# Side-chain requirements of a minibinder designed against TusB

The target is TusB from Enterobacterales, a small subunit of a sulfur-relay complex involved in tRNA modification. The site is a largely hydrophobic helical surface bordered by polar and charged residues.

Target sequence: MLYTVSRSPYQDDFNAMLGLISDTDDVLLIQNGVLLGINENRYLIELLRTGAGIYALEADIAARGLIEQISNRVQVIDYKGFVNLTVKHKQNFAW

Starting minibinder, 91 residues: SEEEEILERLKITFINLPEVSRDKEESLRELRAFFKAAAEVVGLDVDEALNLFDELIDEFLEKHGPGLFSDDELEEIKRKKSELFDRVFLN

All structures and mutational effects described here are computational predictions, and no binding has been measured.

Binder helices 1 and 2 initially cover the target helix bearing Tyr79, Phe82, Val83 and Thr86, with helix 1 also reaching target Gln31 and Arg64. Each design is made from the working design, meaning the best so far, and its mutations are carried forward only where stated. Mutated residues always belong to the binder.

## The scaffold and the polar rim

Design 1 carries Lys63Glu in helix 3, where the lysine has no persistent contact with the target. Relative to the working design, the mutation makes the predicted interaction much weaker. The binder can no longer be placed reliably on TusB, a result that direct contacts do not explain.

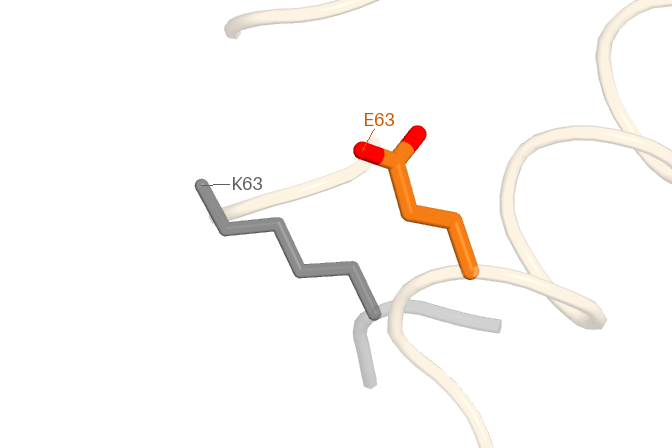
Lys63Glu is overlaid on the earlier pose, with the old side chain gray and the new one orange; target residues, blue in other close-ups, are too distant to appear. Each close-up shows one of several predicted models, with close polar atoms joined by dashes; the text goes by what most predictions agree on, which may be fewer bonds.

Design 2 combines Ile6Phe/Glu19Lys/Ala37Arg. In helix 1, Ile6 grazes target Thr86 and Val87, while Glu19 forms a salt bridge with target Arg64 and a backbone hydrogen bond to Gln31. Ala37, in helix 2, rests against target Tyr79 and Lys80. In the prediction, this variant seems to bind far less strongly than the working design. No dependable pose emerges. Charge repulsion at position 19 and crowding at position 37 are both plausible causes.

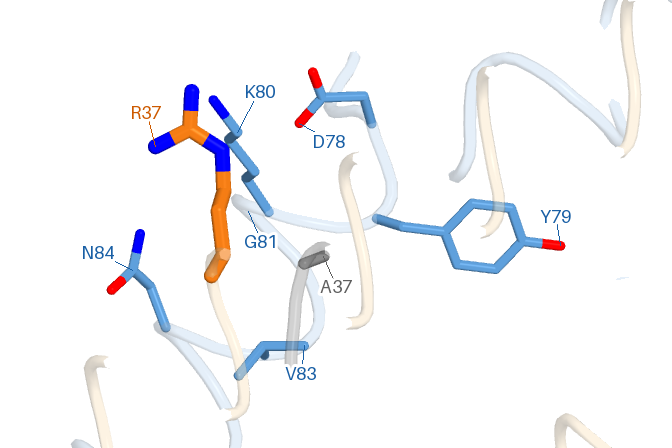
Ala37Arg is overlaid on the earlier pose near target Tyr79, Lys80, Val83 and Asn84.

Design 3 introduces Glu3Arg/Glu30Arg/Leu31Gln. Of the original residues, only Glu30 in helix 2 engages the target, lying against Tyr79 and hydrogen bonding to it. The predicted effect is to improve binding, and all three mutations are retained. The binder shifts, and Arg30 meets target Gln31 and forms a salt bridge with Asp60, although it also approaches the like-charged Arg64. Binder Ile6 and Arg9 gain contacts with target Val87, while Arg9 releases Thr86. The new salt bridge may contribute, but its effect is not isolated.

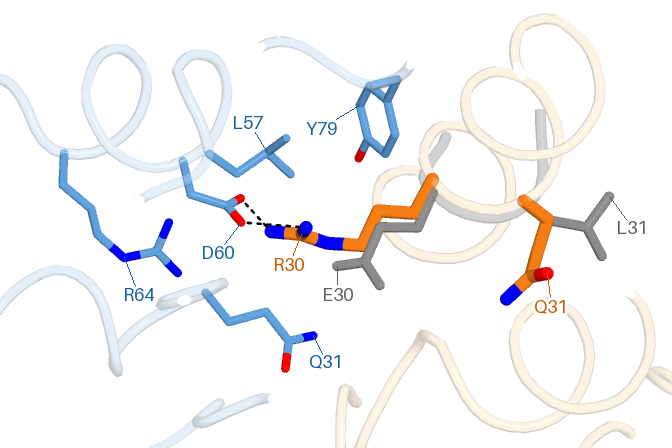
Glu30Arg/Leu31Gln is shown with target Gln31, Asp60, Arg64 and Tyr79, with the old binder overlaid on the new pose.

Design 4 examines Glu25Val, at a helix 2 position lacking any regular target partner. Predicted binding is diminished by it. Valine also stays clear of the target, but binder Arg9 and Leu10 lose their contacts with target Val87. An indirect effect is possible, since valine is less suited to a helix than glutamate.

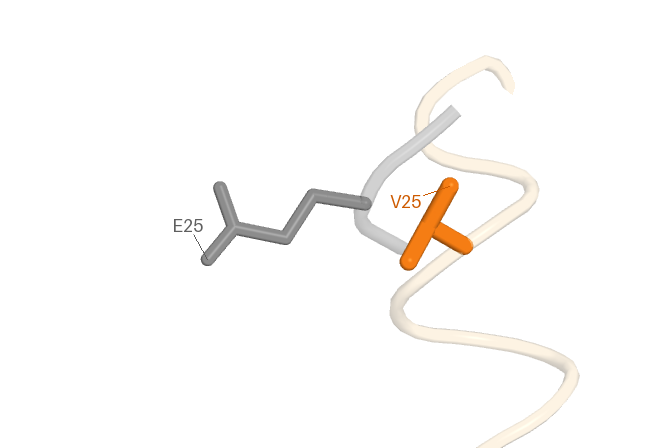
Glu25Val is shown with the old binder overlaid on the new pose and no target residue in range.

## The helical contact face and the scaffold behind it

Design 5 places Glu26Arg/Ala33Phe/Phe34Trp in helix 2. Glu26 lies near the similarly charged target Asp60, Ala33 touches target Tyr79, and Phe34 nestles among target Tyr79, Phe82 and Val83. Computationally, this binder compares very unfavorably with the working design. Its placement becomes uncertain, perhaps because two enlarged side chains cannot fit around target Tyr79.

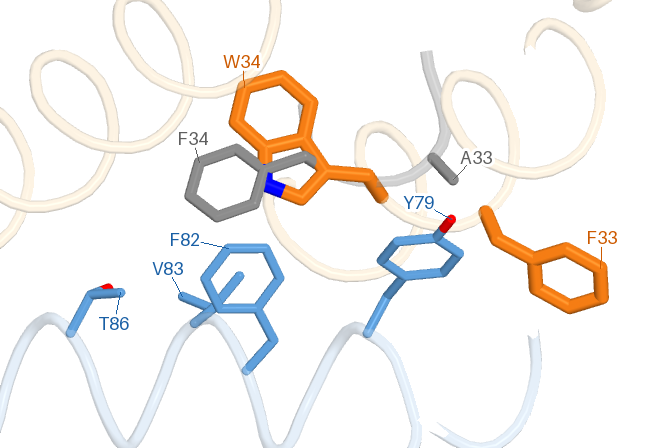
Ala33Phe/Phe34Trp is shown with target Tyr79, Phe82, Val83 and Thr86.

Design 6 carries Ile6Val/Leu10Glu/Ala33Ser. Ile6 contacts target Val87, Leu10 covers target Val83, Thr86 and Val87, and Ala33 meets target Tyr79. Relative to the working design, these mutations make the modelled interaction much weaker. No reliable binding arrangement is found. The cost of burying a carboxylate in place of Leu10 is a likely factor, though the other mutations may add to it.

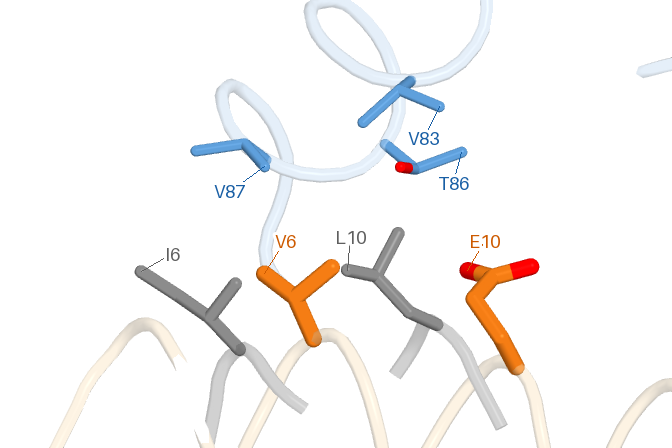
Ile6Val/Leu10Glu is shown with target Val83, Thr86 and Val87.

Design 7 introduces Ser21Tyr/Ala37Val. Ser21 is a loop residue without a lasting target contact, whereas Ala37 abuts target Tyr79 and Lys80. This variant appears, by computation, to bind far less strongly than the working design. The complex is poorly defined. Even valine may be too bulky at position 37, although the loop tyrosine could also be responsible.

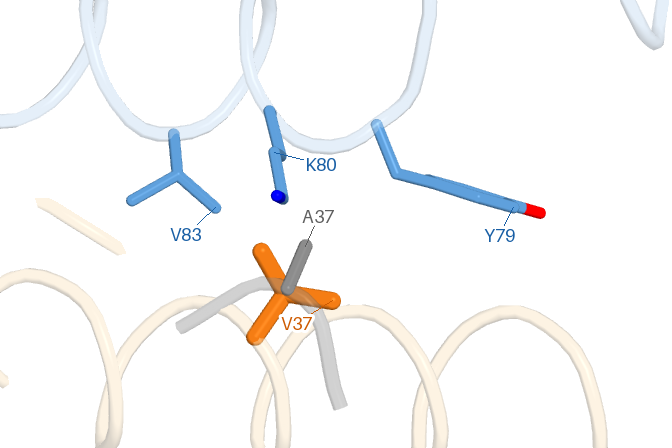
Ala37Val is shown with target Tyr79, Lys80 and Val83.

Design 8 carries Arg79Lys in helix 4, where the arginine does not regularly touch TusB. Its predicted effect is to improve binding over the working design, and it is carried forward. The lysine likewise finds no target partner, but binder Arg9 regains a hydrogen bond to the backbone of target Thr86, and binder Val41 meets target Lys80. Because the charge is conserved, a subtle scaffold adjustment may be involved.

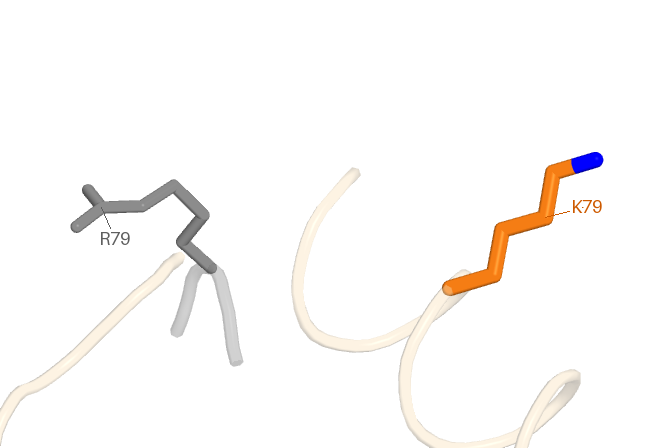
Arg79Lys is shown with the old binder overlaid on the new pose and no target residue nearby.

Design 9 examines Ile6Glu/Leu10Met/Phe34Trp/Ala37Arg. Ile6 and Leu10 touch target Val87 and Thr86, respectively. Phe34 contacts target Tyr79, Phe82 and Val83, and Ala37 contacts target Tyr79 and Lys80. Predicted binding is greatly diminished, and the binder has no well-defined position. Phe34Trp and Ala37Arg each recur from an earlier unfavorable combination, which is consistent with overcrowding along helix 2.

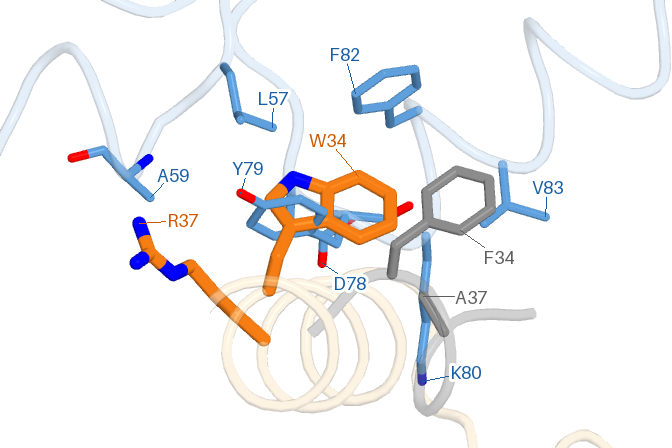
Phe34Trp/Ala37Arg is overlaid on the earlier pose near target Tyr79, Lys80, Phe82 and Val83.

Design 10 introduces Glu48Lys/Lys81Met in helices 3 and 4, replacing residues with no sustained target contact. Computationally, this binder compares very favorably with the working design, and both mutations are kept. Neither new side chain engages TusB. Binder Leu10 gains contact with target Val83 as binder Ala38 loses it, and the salt bridge from binder Glu40 to target Lys80 disappears. These exchanges do not readily account for so large a gain.

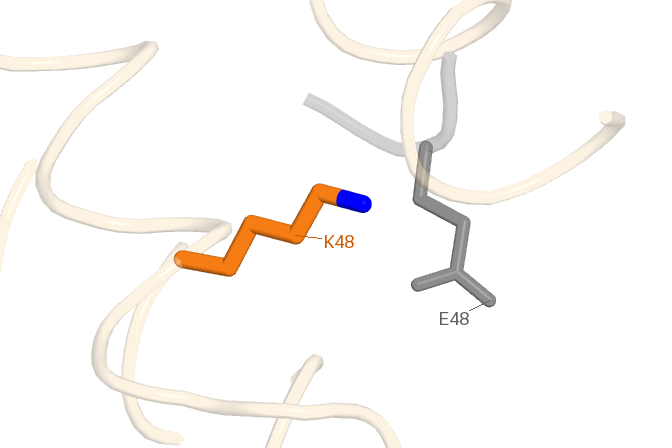
Glu48Lys is shown with the old binder overlaid on the new pose and no target residue close enough to draw.

## The surface around target Phe82 and Val83

Design 11 combines Arg9Tyr/Thr13His/Phe34Ile. Arg9 hydrogen bonds to the target backbone at Thr86, Val87 and His89 and leans on Lys90. Thr13 touches target Phe82, and Phe34 spans target Tyr79, Phe82 and Val83. Relative to the working design, the mutations make the predicted interaction much weaker. Tyr9 hydrogen bonds to target Thr4 instead, His13 still meets Phe82, and Ile34 retains only Tyr79. Tyrosine cannot reproduce arginine's array of hydrogen bond donors, and this probably compounds the reduced packing at position 34.

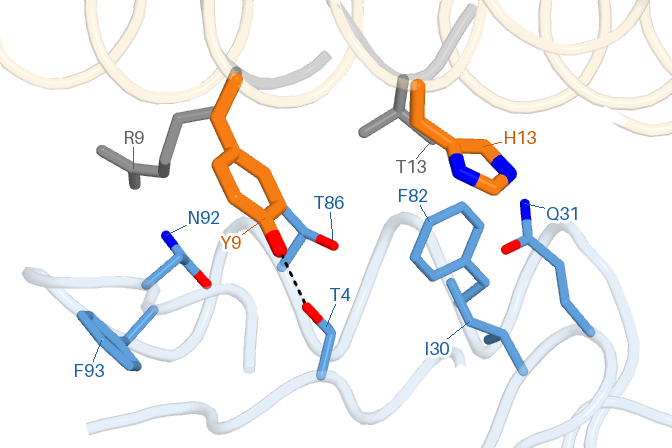
Arg9Tyr/Thr13His is shown with target Thr4, Phe82, Thr86 and Asn92, with the old binder overlaid on the new pose.

Design 12 carries Phe34Ala/Ala38Ile. The Phe34 ring lies against target Tyr79, Phe82 and Val83, while Ala38, one turn away, only brushes Val83. In the model, this variant seems to bind far less strongly than the working design. Ala34 reaches only target Tyr79, and Ile38 remains marginal. The pose changes and helix 1 loses its contacts with target Val87. Extra bulk at position 38 apparently cannot replace the ring.

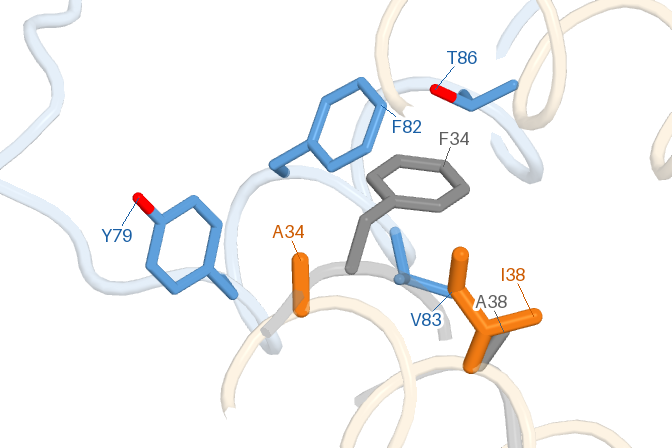
Phe34Ala/Ala38Ile is shown with target Tyr79, Phe82, Val83 and Thr86.

Design 13 introduces Leu10Glu/Glu40Phe. Leu10 sits on target Val83, Thr86 and Val87, and Glu40 makes glancing contact with target Lys80. What these mutations do to predicted binding is reduce it sharply. No trustworthy pose results, as in design 6, again suggesting that this mostly nonpolar patch disfavors a charge at binder position 10.

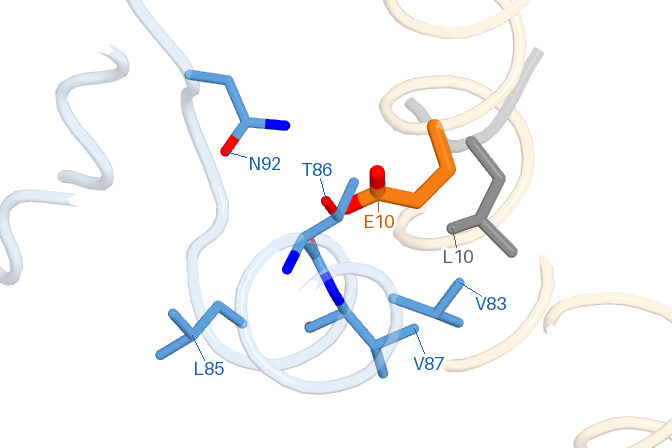
Leu10Glu is overlaid on the earlier pose near target Val83, Thr86 and Val87.

Design 14 examines Ser21Thr/Ala33Glu/Phe34Val/Val41Ile. Ser21 skims target Gln31, Ala33 meets target Tyr79, Phe34 covers target Tyr79, Phe82 and Val83, and Val41 touches that same valine. Modelled binding is greatly diminished. Thr21 and Glu33 keep the same partners and Ile41 adds target Lys80, but Val34 falls short of Val83. Binder Glu40 recovers its salt bridge, while Arg9 loses its hydrogen bond to target Thr86. Reduced packing at position 34 and a charge beside target Tyr79 may outweigh the added contacts.

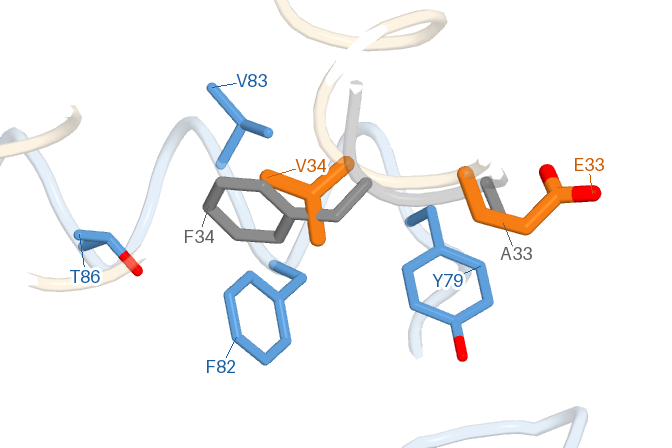
Ala33Glu/Phe34Val is shown with target Tyr79, Phe82, Val83 and Thr86.

## The interface margins and outer helices

Design 15 combines Val20Ile/Glu25Lys/Ala38Leu/Met81Phe. Val20 rests on target Gln31 and Ala38 lightly touches target Val83, while Glu25 and Met81 have no consistent target partners. Computationally, this binder compares very unfavorably with the working design. Ile20 contacts target Asn32 instead, Leu38 settles against target Val83, and the backbone of binder Pro18 hydrogen bonds to target Gln31. Lys25 and Phe81 stay off the interface. The contacts offer no clear explanation for the loss.

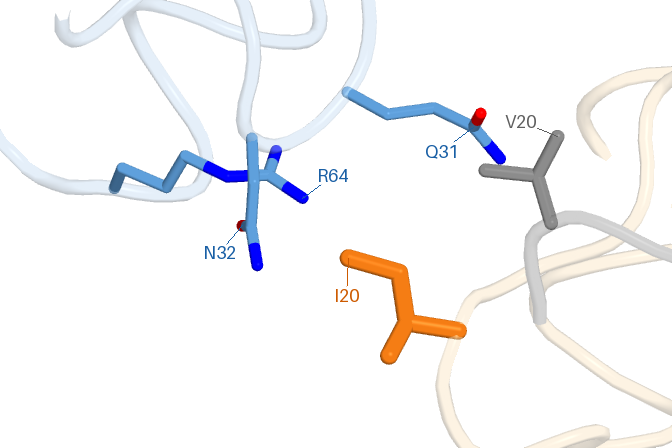
Val20Ile is shown with target Gln31, Asn32 and Arg64, with the old binder overlaid on the new pose.

Design 16 carries Glu4Lys/Leu52Ala/Glu59Asp/Glu62Lys, at positions in helices 1 and 3 that make no persistent target contact. Relative to the working design, the mutations make the predicted interaction stronger, and all four are retained. The new residues also lie outside the interface, while binder Arg9 loses its hydrogen bond to target Thr86 and binder Arg30 leaves target Gln31. The contacts do not explain the gain, which might reflect altered charge or scaffold packing.

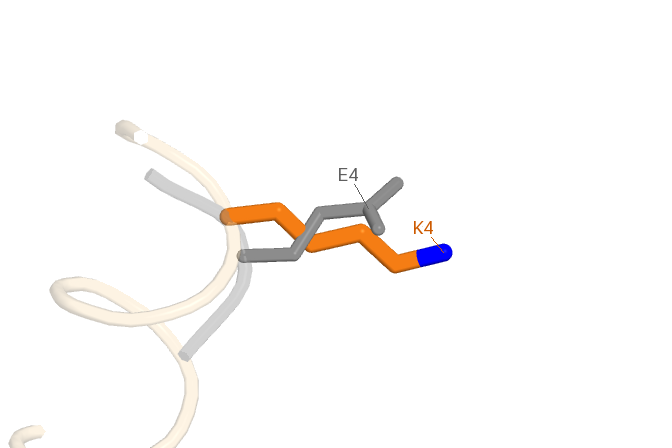
Glu4Lys is shown with no target residue within drawing range.

## The complete interface

Design 16 is the best overall and is predicted to bind far better than the starting minibinder, with a confidently modelled interface. It carries Glu3Arg/Glu4Lys/Glu30Arg/Leu31Gln/Glu48Lys/Leu52Ala/Glu59Asp/Glu62Lys/Arg79Lys/Lys81Met.

Final sequence: SERKEILERLKITFINLPEVSRDKEESLRRQRAFFKAAAEVVGLDVDKALNAFDELIDDFLKKHGPGLFSDDELEEIKKKMSELFDRVFLN

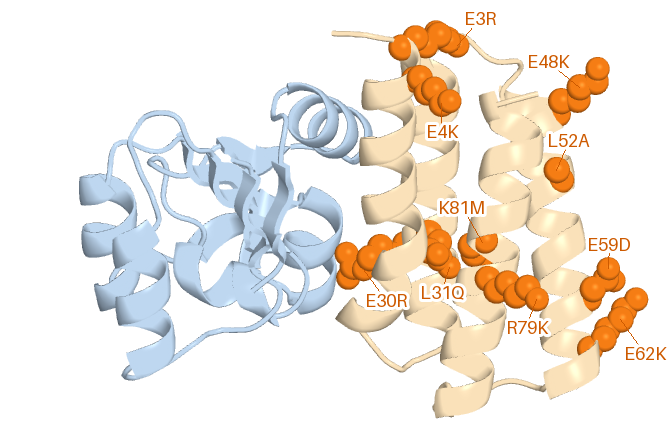
The final complex is shown with the target pale blue, the binder pale orange and side chains that differ from the start as orange spheres.

The predictions favor a closely fitted nonpolar face over target Tyr79, Phe82, Val83 and Val87. On the binder, this means aliphatic residues at positions 6, 10 and 41, Thr13 and Leu17 against target Phe82, phenylalanine at position 34, and small alanines at positions 33 and 37. At the margins, they favor Arg9 donating hydrogen bonds to the target backbone, Val20 beside target Gln31, and Arg30 pairing with target Asp60 while hydrogen bonding to Tyr79.

Designs with glutamate at position 10, larger residues at positions 33, 37 or 38, or either a larger or a smaller residue at position 34 are all disfavored. These preferences are inferred from combined mutations, so individual contributions remain uncertain. Apart from Glu30Arg, every retained mutation lies off the contact face, although such mutations can also weaken predicted binding, as Lys63Glu and Glu25Val show. Overall, the predictions favor preserving the hydrophobic center and Arg9 while varying the polar rim and supporting scaffold.